Client: An aspartate on one helix of my target, a glyoxalase from Spirosomataceae, meets three side chains of my nanobody at once.

The target is: MEQSPEAFQNGTLRSILKLHNDLFTSLFRNYLVKRKQGGPDGRFARITQPEQVAYIDHTIRTDQKFKNLLVGTVVGQFTTAELSAFLADEAELTRRIVGMIIDRLSSQLTLLIRADQAAE

The starting nanobody is: EVQLLESGGGLVQPGGSLRLSCAASGFSFSDYRMSWVRQAPGKGPEWVSGIFAYTENAYYAASVKGRFTISRDNSKNTLYLQMNSLRAEDTAVYYCARNDYGVGGGWFGPRGQGTLVTVSS

Backbone model:
């Protein structure tokens, strides 16, 4: 089964990100806490919204360990057919996954600045 | 083929208003974050405003916040920018841009030919 990168993006990737939205917002909130940037009184909450969007973009594109965690979380949701399609164009589809995660997180800034639930 | 066609630019006095439109075709408009970017003569592109597909939340550059309003009508595949309280420094060619996830930077993707806004006495 072959799909164009855009077809895979708008079908498979968008559906996974929409269905699992809370997982990605929770991962990013936790990331902010670990870096002492998080919470309603943290530095991330105090900068402007364009700066918040830029921070998300820069952080995810440059922190390879965190980027790989996020990408792996999406890939882990694939069926075997979806995984085969992904592997056939892995570099391009990885770039699209990264961009879509950045965009979805950036669309929900208020969820990223709220306090985490009680620690486990 | 992705097509973005801006319109609504023109000459306006300081303090005036203009409404820009961008007609989109060739892609699933409702699935993409859209932005307005402007380029003043002799300057590089400056991001102005964006509106997300998922939440339709809008956000703005500090220089325009409170004066400009971005909106979208997904039923008409159209992006809008309402510009109020215009100033001379708002003079630029305004571009409608689709945020493309396969290209780095997040907000640089296909864009239209632009529409010129001139704010002058």
């Amino acid at each position: 089964m072959e799909q164009s990168p855009e077809a895979f993006q708008n079908g498979t990737l968008r559906s996974i990100l929409k269905l699992h939205n809370d997982l990605f917002t929770s991962l990013f909130r936790n990331y902010l806490v670990k870096r002492k940037q998080g919470g309603p009184d943290g530095r991330f909450a105090r900068i402007t919204q364009p700066e918040q969007v830029a921070y998300i973009d820069h952080t995810i594109r440059t922190d390879q360990k965190f980027k790989n965690l996020l990408v792996g979380t999406v890939v882990g949701q694939f069926t075997t057919a979806e995984l085969s399609a992904f592997l056939a164009d892995e570099a391009e589809l990885t770039r699209r996954i990264v961009g879509m995660i950045i965009d979805r997180l950036s669309s929900q800034l208020t969820l990223l600045i709220r306090a985490d639930q009680a620690a486990e | 083929e992705v097509q973005l066609l801006e319109s609504g630019g023109g000459l306006v006095q300081p303090g005036g208003s203009l409404r820009l439109s961008c007609a989109a075709s060739g892609f699933s408009f409702s699935d993409y974050r859209m932005s307005w970017v402007r380029q003043a003569p002799g300057k590089g592109p400056e991001w102005v405003s964006g509106i997300f597909a998922y939440t339709e939340n809008a956000y703005y550059a500090a220089s325009v916040k409170g004066r400009f309003t971005i909106s979208r009508d997904n039923s008409k595949n159209t992006l809008y920018l309402q510009m109020n309280s215009l100033r001379a420094e708002d003079t630029a060619v305004y571009y409608c841009a689709r945020n493309d996830y396969g290209v780095g930077g997040g907000w640089f993707g296909p864009r239209g030919q632009g529409t010129l806004v001139t704010v002058s006495s």

What surrounds that aspartate?

Consultant: All structures and binding outcomes here are computed, not measured. Numbering runs sequentially along each chain, without an antibody scheme, and your aspartate is target Asp103. It forms a salt bridge with binder Arg33, lies against Phe52 and hydrogen-bonds to Tyr101. Elsewhere, binder Asp31 pairs with target Arg14, while binder Trp47 and Tyr59 cover target Pro50. Each mutant is compared with the parent, the best design so far.

Client: Tell me if changing the binder's serine 30 to glutamate and tyrosine 54 to phenylalanine compromises binding.

Consultant: It doesn't; predicted binding is far stronger, and this becomes the parent. In CDR2, position 54 gives up a hydrogen bond to target Arg104 and now rests against both Arg104 and Gln108. Position 30 in CDR1 has no lasting contact either way. A less polar ring may suit this spot, but the edits share the credit.

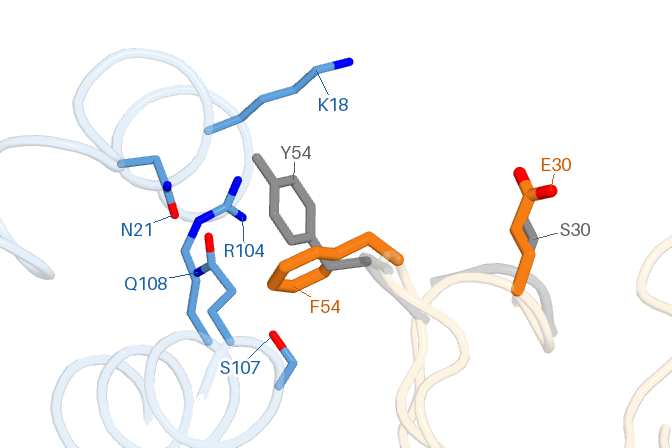
Tyrosine 54 to phenylalanine and serine 30 to glutamate, with old side chains gray, new ones orange, and target residues including Arg104 and Gln108 blue. In every panel, a dashed line is a polar contact in that particular model; the text goes by what most predictions agree on, which may be fewer bonds.

Client: Would phenylalanine 54 to tryptophan, with glycine 102 to serine, disrupt binding?

Consultant: No, predicted binding improves, and both edits carry forward. Trp54 only brushes target Arg14 and Arg104, while Ser102 in CDR3 adds target Glu92 to glycine's faint contacts with Arg95 and Arg96. Binder Asp31 now reaches target Asn10, and binder Tyr59 target Gln49, so the benefit may be indirect.

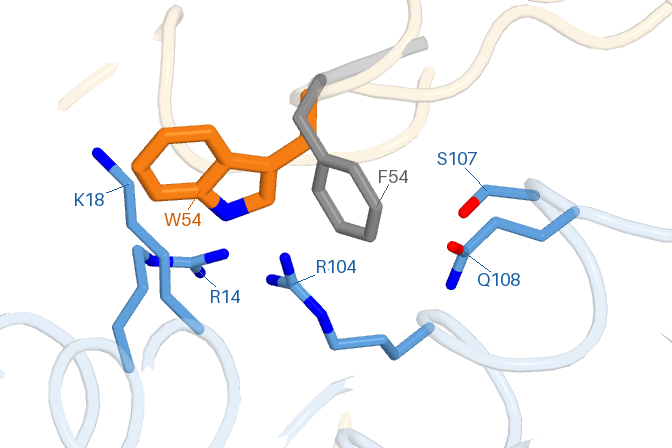
Phenylalanine 54 to tryptophan, with target Arg14, Lys18 and Arg104.

Client: What's the verdict on tyrosine 32 to valine plus asparagine 57 to tyrosine?

Consultant: Unfavorable: much weaker predicted binding, with no reliable placement on the target. In the parent, Tyr32 hydrogen-bonds to target Glu6 and Gln9, and Asn57 to the backbone of target Ser107. Valine has no polar group and tyrosine needs more room than asparagine, so either could be responsible.

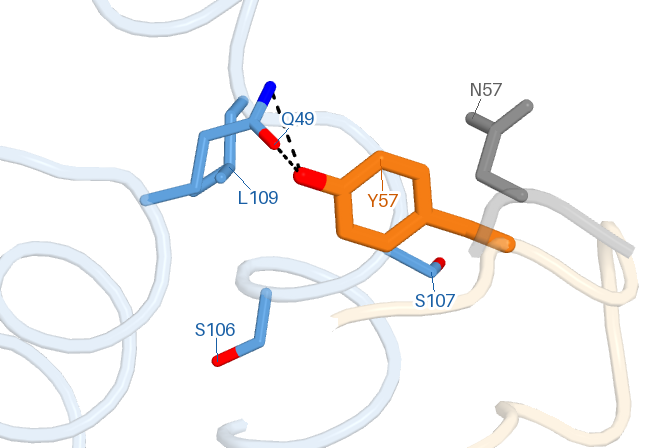
Asparagine 57 to tyrosine, with target Gln49, Ser106 and Ser107.

Client: True or false: phenylalanine 52 to glutamine with tyrosine 101 to phenylalanine would cost some binding.

Consultant: True, the predicted loss is large, and the binding geometry becomes uncertain. The parent's Phe52 lies against target Asp103, Ser106 and Ser107, and its Tyr101 against target Gln9, Gly99, Met100 and Asp103. One edit removes a ring and the other a hydroxyl, and their effects can't be separated.

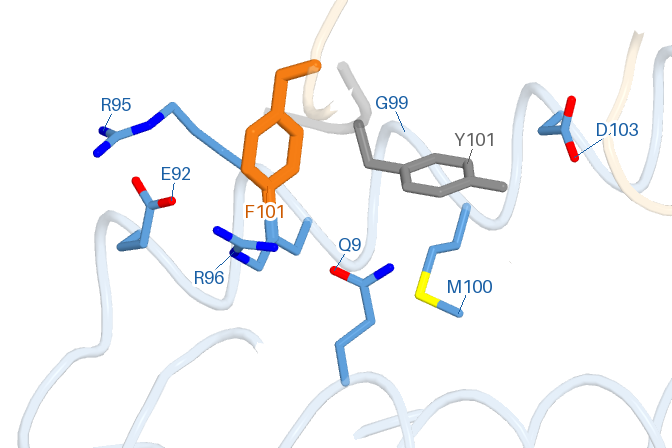
Tyrosine 101 to phenylalanine, with target Gln9, Gly99, Met100 and Asp103.

Client: Tell me if tyrosine 59 to phenylalanine plus tyrosine 101 to arginine compromises binding.

Consultant: Yes, severely in the prediction, which yields no trustworthy complex. Binder Tyr59 normally covers target Gln49, Pro50 and Val53. Phenylalanine keeps that ring, whereas arginine at 101 trades a ring for a flexible, charged chain. That is the larger chemical change, though not necessarily the cause.

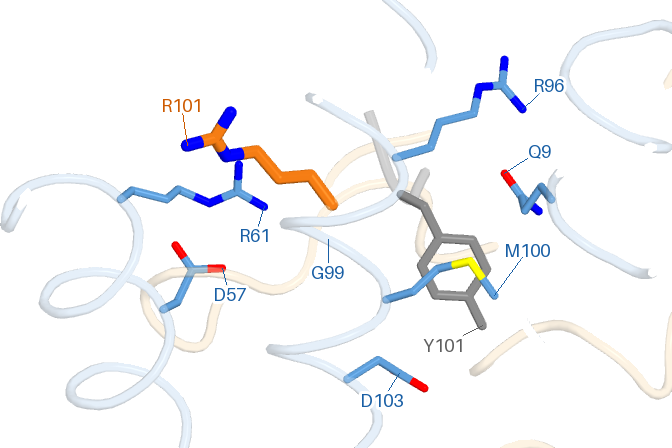
Tyrosine 101 to arginine, overlaid on the parent's pose, with target Gly99, Met100 and Asp103.

Client: Would aspartate 31 to tryptophan and serine 102 to glutamine disrupt binding?

Consultant: Yes, modelled binding is badly disrupted, and the pose is unresolved. Tryptophan cannot replace the salt bridge from binder Asp31 to target Arg14, which is a plausible cost. Glutamine also adds length where serine only grazes target Glu92, Arg95 and Arg96.

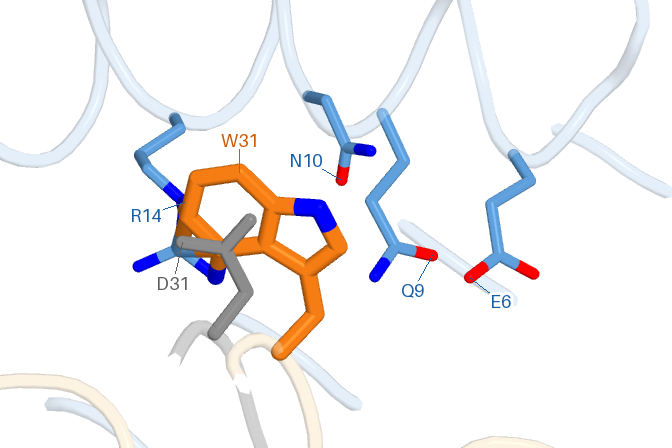
Aspartate 31 to tryptophan, with target Asn10 and Arg14.

Client: What's the verdict on threonine 55 to glutamate with glycine 105 to serine?

Consultant: Unfavorable: predicted binding is far weaker. Binder Ser105 gains hydrogen bonds to target Asp57, which glycine hardly reaches. However, Glu55 touches target Ser107 without threonine's hydrogen bond to its backbone, and binder Asp31 loses its backbone bond to target Arg14. The new bonds apparently don't repay those losses.

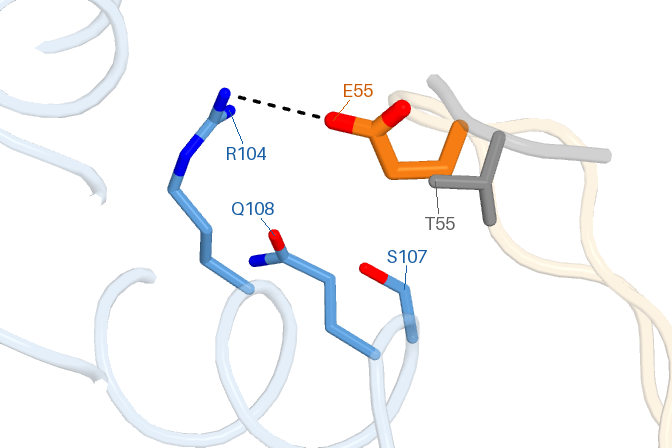
Threonine 55 to glutamate, with target Arg104, Ser107 and Gln108.

Client: True or false: tryptophan 54 to tyrosine would cost some binding.

Consultant: True, computed binding falls steeply, and no convincing pose emerges. The parent's Trp54 only skims target Arg14 and Arg104, so its contacts don't explain so large an effect. Still, this single edit shows that the two aromatic residues aren't interchangeable here.

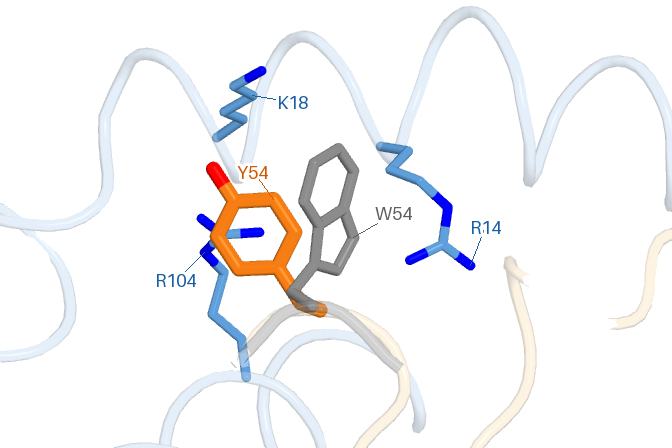
Tryptophan 54 to tyrosine, overlaid on the parent's pose, with target Arg14, Lys18 and Arg104.

Client: Tell me if tyrosine 101 to valine compromises binding.

Consultant: Yes, the predicted damage is large. Valine keeps target Gly99 and Met100 and picks up Arg96, but loses Gln9 and Asp103. The nanobody shifts, and its Asp31 loses the backbone bond to target Arg14. A short, branched side chain seems unable to span tyrosine's patch.

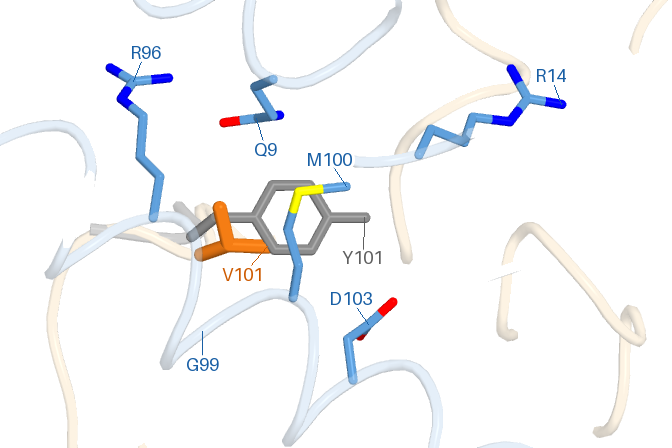
Tyrosine 101 to valine, with target Arg96, Gly99, Met100 and Asp103.

Client: Would phenylalanine 52 to isoleucine plus glycine 104 to glutamine disrupt binding?

Consultant: Yes, expected binding is far weaker, with no dependable placement. Isoleucine stays hydrophobic but lacks the flat face that Phe52 offers target Asp103, Ser106 and Ser107. Glutamine adds bulk where binder Gly104 just reaches target Asp57 and Arg61. Either could spoil the fit.

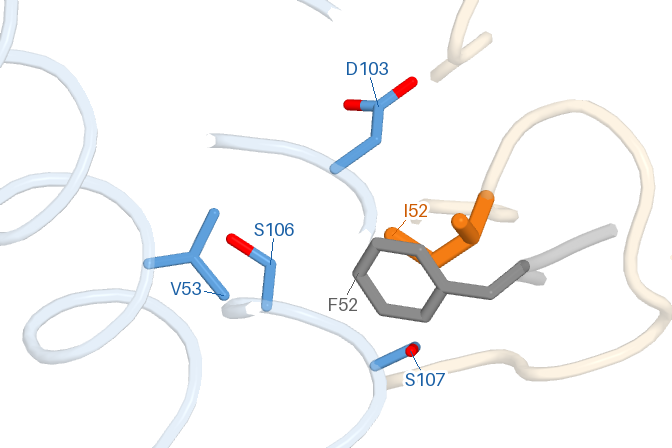
Phenylalanine 52 to isoleucine, with target Val53, Asp103, Ser106 and Ser107.

Client: What's the verdict on tyrosine 101 to aspartate?

Consultant: Unfavorable: much weaker predicted binding and an uncertain pose. The edit removes the ring lying over target Gly99 and Met100. It would also bring a negative charge near target Asp103, so lost packing and repulsion may both contribute.

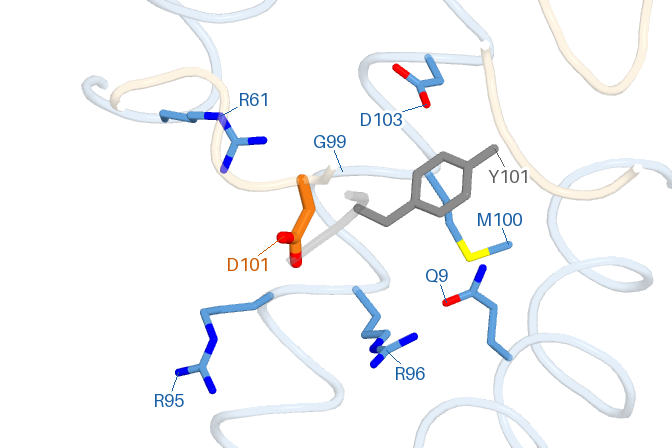
Tyrosine 101 to aspartate, with target Gly99, Met100 and Asp103.

Client: True or false: asparagine 57 to alanine with glycine 109 to aspartate would cost some binding.

Consultant: False; predicted binding is about the same, so the parent stays. Ala57 loses the hydrogen bond to target Ser107's backbone and keeps only a light touch, while binder position 109 has no stable contact either way. That bond looks dispensable, unless the second edit compensates.

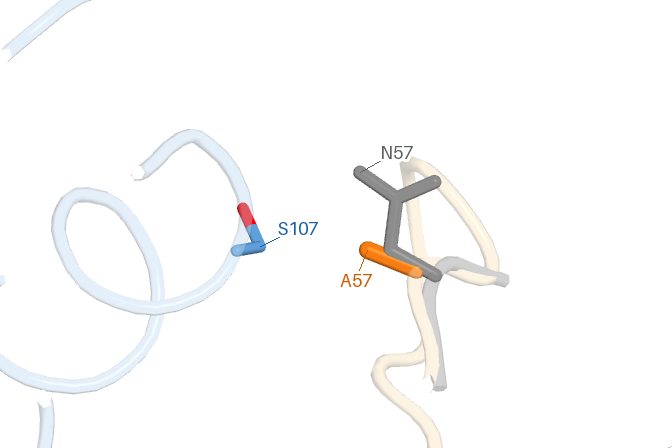
Asparagine 57 to alanine, with target Ser107.

Client: Tell me if tyrosine 101 to histidine compromises binding.

Consultant: Yes, modelled binding drops sharply. Histidine retains target Gly99 and Met100 and hydrogen-bonds to Asp103, but loses Gln9. Binder Glu30, Tyr32 and Phe52 gain contacts with target Arg14, Arg96 and Val53, respectively. Meanwhile binder Asp31 loses target Asn10 and its backbone bond to Arg14. The smaller ring seems to rearrange the interface at a net cost.

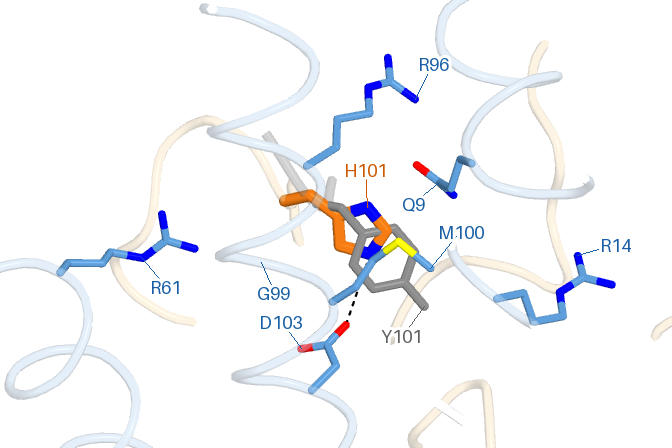
Tyrosine 101 to histidine, with target Gln9, Gly99, Met100 and Asp103.

Client: Would serine 102 to tryptophan and valine 103 to aspartate, both in CDR3, disrupt binding?

Consultant: Yes, the predicted loss is large, and the complex is poorly defined. The parent's Ser102 grazes target Glu92, Arg95 and Arg96, and its Val103 grazes target Arg61. An acid near arginine sounds attractive, but tryptophan's bulk or an altered loop shape may outweigh any attraction.

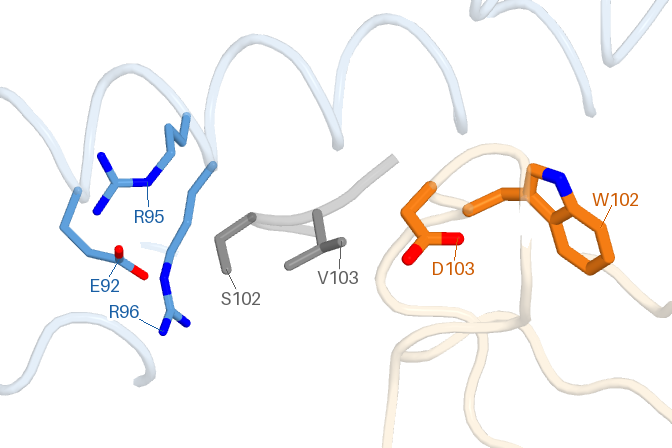
Serine 102 to tryptophan and valine 103 to aspartate, overlaid on the parent's pose, with target Glu92, Arg95 and Arg96.

Client: What's the verdict on threonine 55 to asparagine?

Consultant: Favorable: stronger predicted binding, and this becomes the parent. Asn55 keeps the hydrogen bond to target Ser107's backbone, though not threonine's packing there. Its neighbor Trp54 now settles against target Leu17 and Met100 and hydrogen-bonds to Asp103. Replacing a branched threonine may let the loop seat that ring more fully.

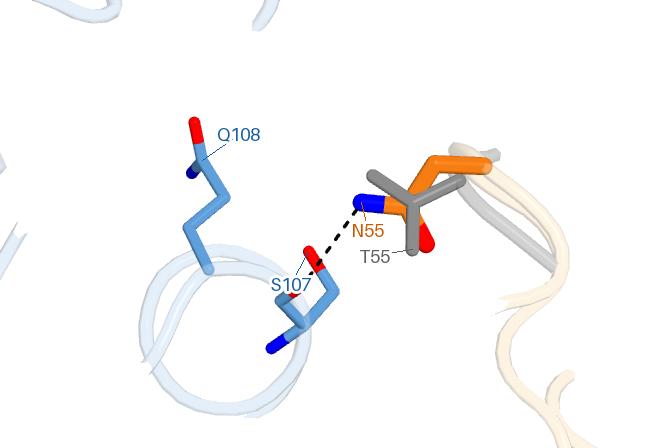
Threonine 55 to asparagine, with target Ser107 and Gln108.

Client: True or false: tryptophan 54 to tyrosine with serine 102 to glycine would cost this parent some binding.

Consultant: True, predicted binding is far weaker. Trp54 spans target Arg14, Leu17, Lys18, Met100, Asp103, Arg104 and Ser107, whereas tyrosine keeps only Arg104. Gly102 loosens the contact with target Arg96, and binder Asp31 loses target Asn10. The earlier lone tyrosine edit suggests that position 54 bears much of the cost.

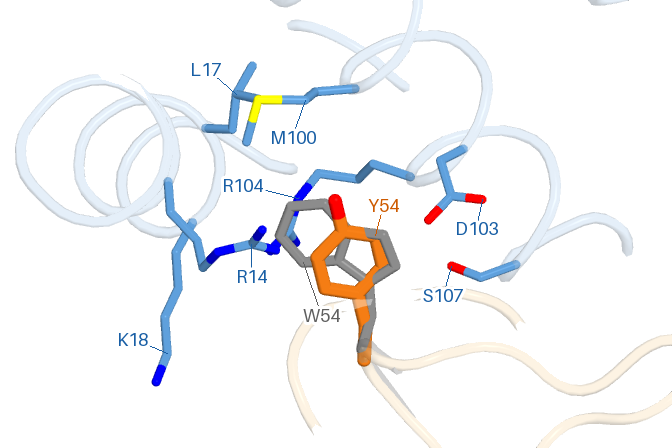
Tryptophan 54 to tyrosine, with target Leu17, Met100, Asp103 and Arg104.

Client: Tell me if serine 102 to tyrosine compromises binding.

Consultant: Yes, computed binding suffers greatly, and the nanobody can't be placed with confidence. Its Ser102 sits against target Arg96, where a large ring probably lacks room. That fits the glutamine and tryptophan mutants at this position, although both carry a second edit.

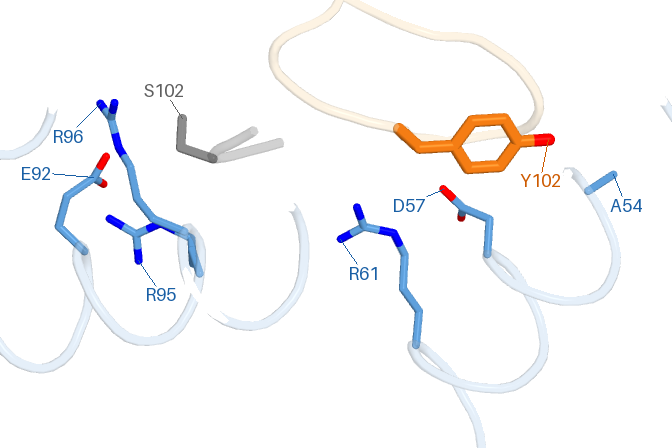
Serine 102 to tyrosine, overlaid on the parent's pose, with target Glu92, Arg95 and Arg96.

Client: Would alanine 53 to tryptophan plus tryptophan 54 to arginine disrupt binding?

Consultant: Yes, predicted binding is much weaker, with no credible pose. Arginine removes the broad ring at 54 and would bring positive charge among target Arg14, Lys18 and Arg104. Tryptophan at 53 may crowd a spot where alanine only brushes target Arg14. Either or both could matter.

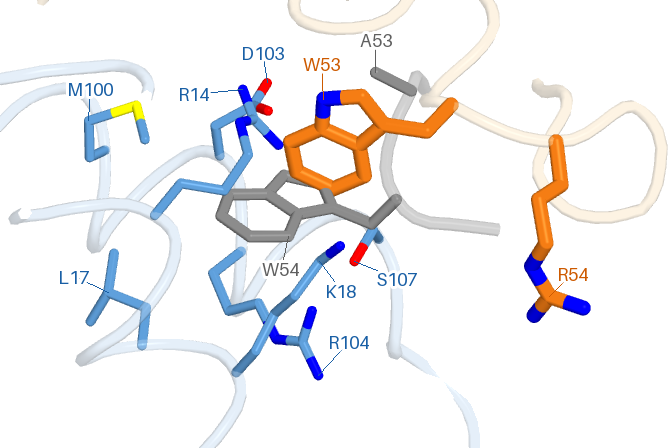
Alanine 53 to tryptophan and tryptophan 54 to arginine, overlaid on the parent's pose, with target Arg14, Lys18 and Arg104.

Client: Which design comes out best?

Consultant: The one that combines serine 30 to glutamate, tyrosine 54 to tryptophan, threonine 55 to asparagine and glycine 102 to serine. It is predicted to bind far better than the start, and its interface is modelled with confidence.

Its sequence is: EVQLLESGGGLVQPGGSLRLSCAASGFSFEDYRMSWVRQAPGKGPEWVSGIFAWNENAYYAASVKGRFTISRDNSKNTLYLQMNSLRAEDTAVYYCARNDYSVGGGWFGPRGQGTLVTVSS

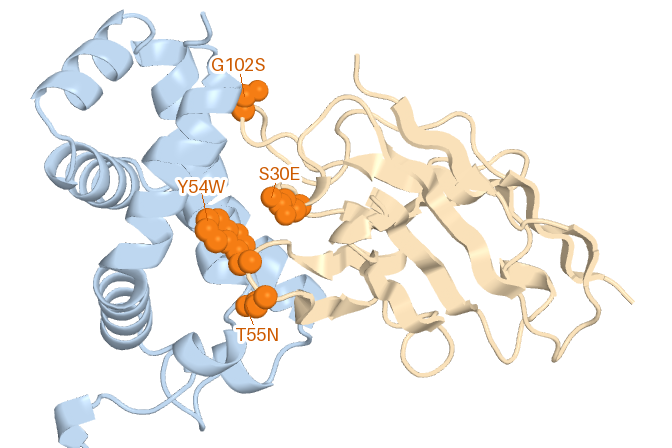
The whole final complex, with the target pale blue, the binder pale orange and side chains that differ from the start as orange spheres.

Client: So what does this target want from a binder?

Consultant: The predictions favor surrounding target Asp103 with a salt bridge from binder Arg33 and the rings of Phe52, Trp54 and Tyr101. The last two combine broad packing with a hydrogen bond to that aspartate, and no replacement tried for Tyr101 matches it. They also favor an acid at binder position 31 facing target Arg14, asparagine at 55 bonding to target Ser107's backbone, and a small serine at 102 beside target Arg96. Binder Tyr32 bonds to target Gln9, and binder Trp47 and Tyr59 cover target Pro50. The roles of these three, and of Asp31, Arg33 and Phe52, rest on contacts or paired edits only.

The predictions argue against smaller side chains at binder positions 54 and 101, bulk at 102 and, less certainly, positive charge at 54. They also discourage gaining new contacts at the expense of binder Asp31's backbone bond to target Arg14.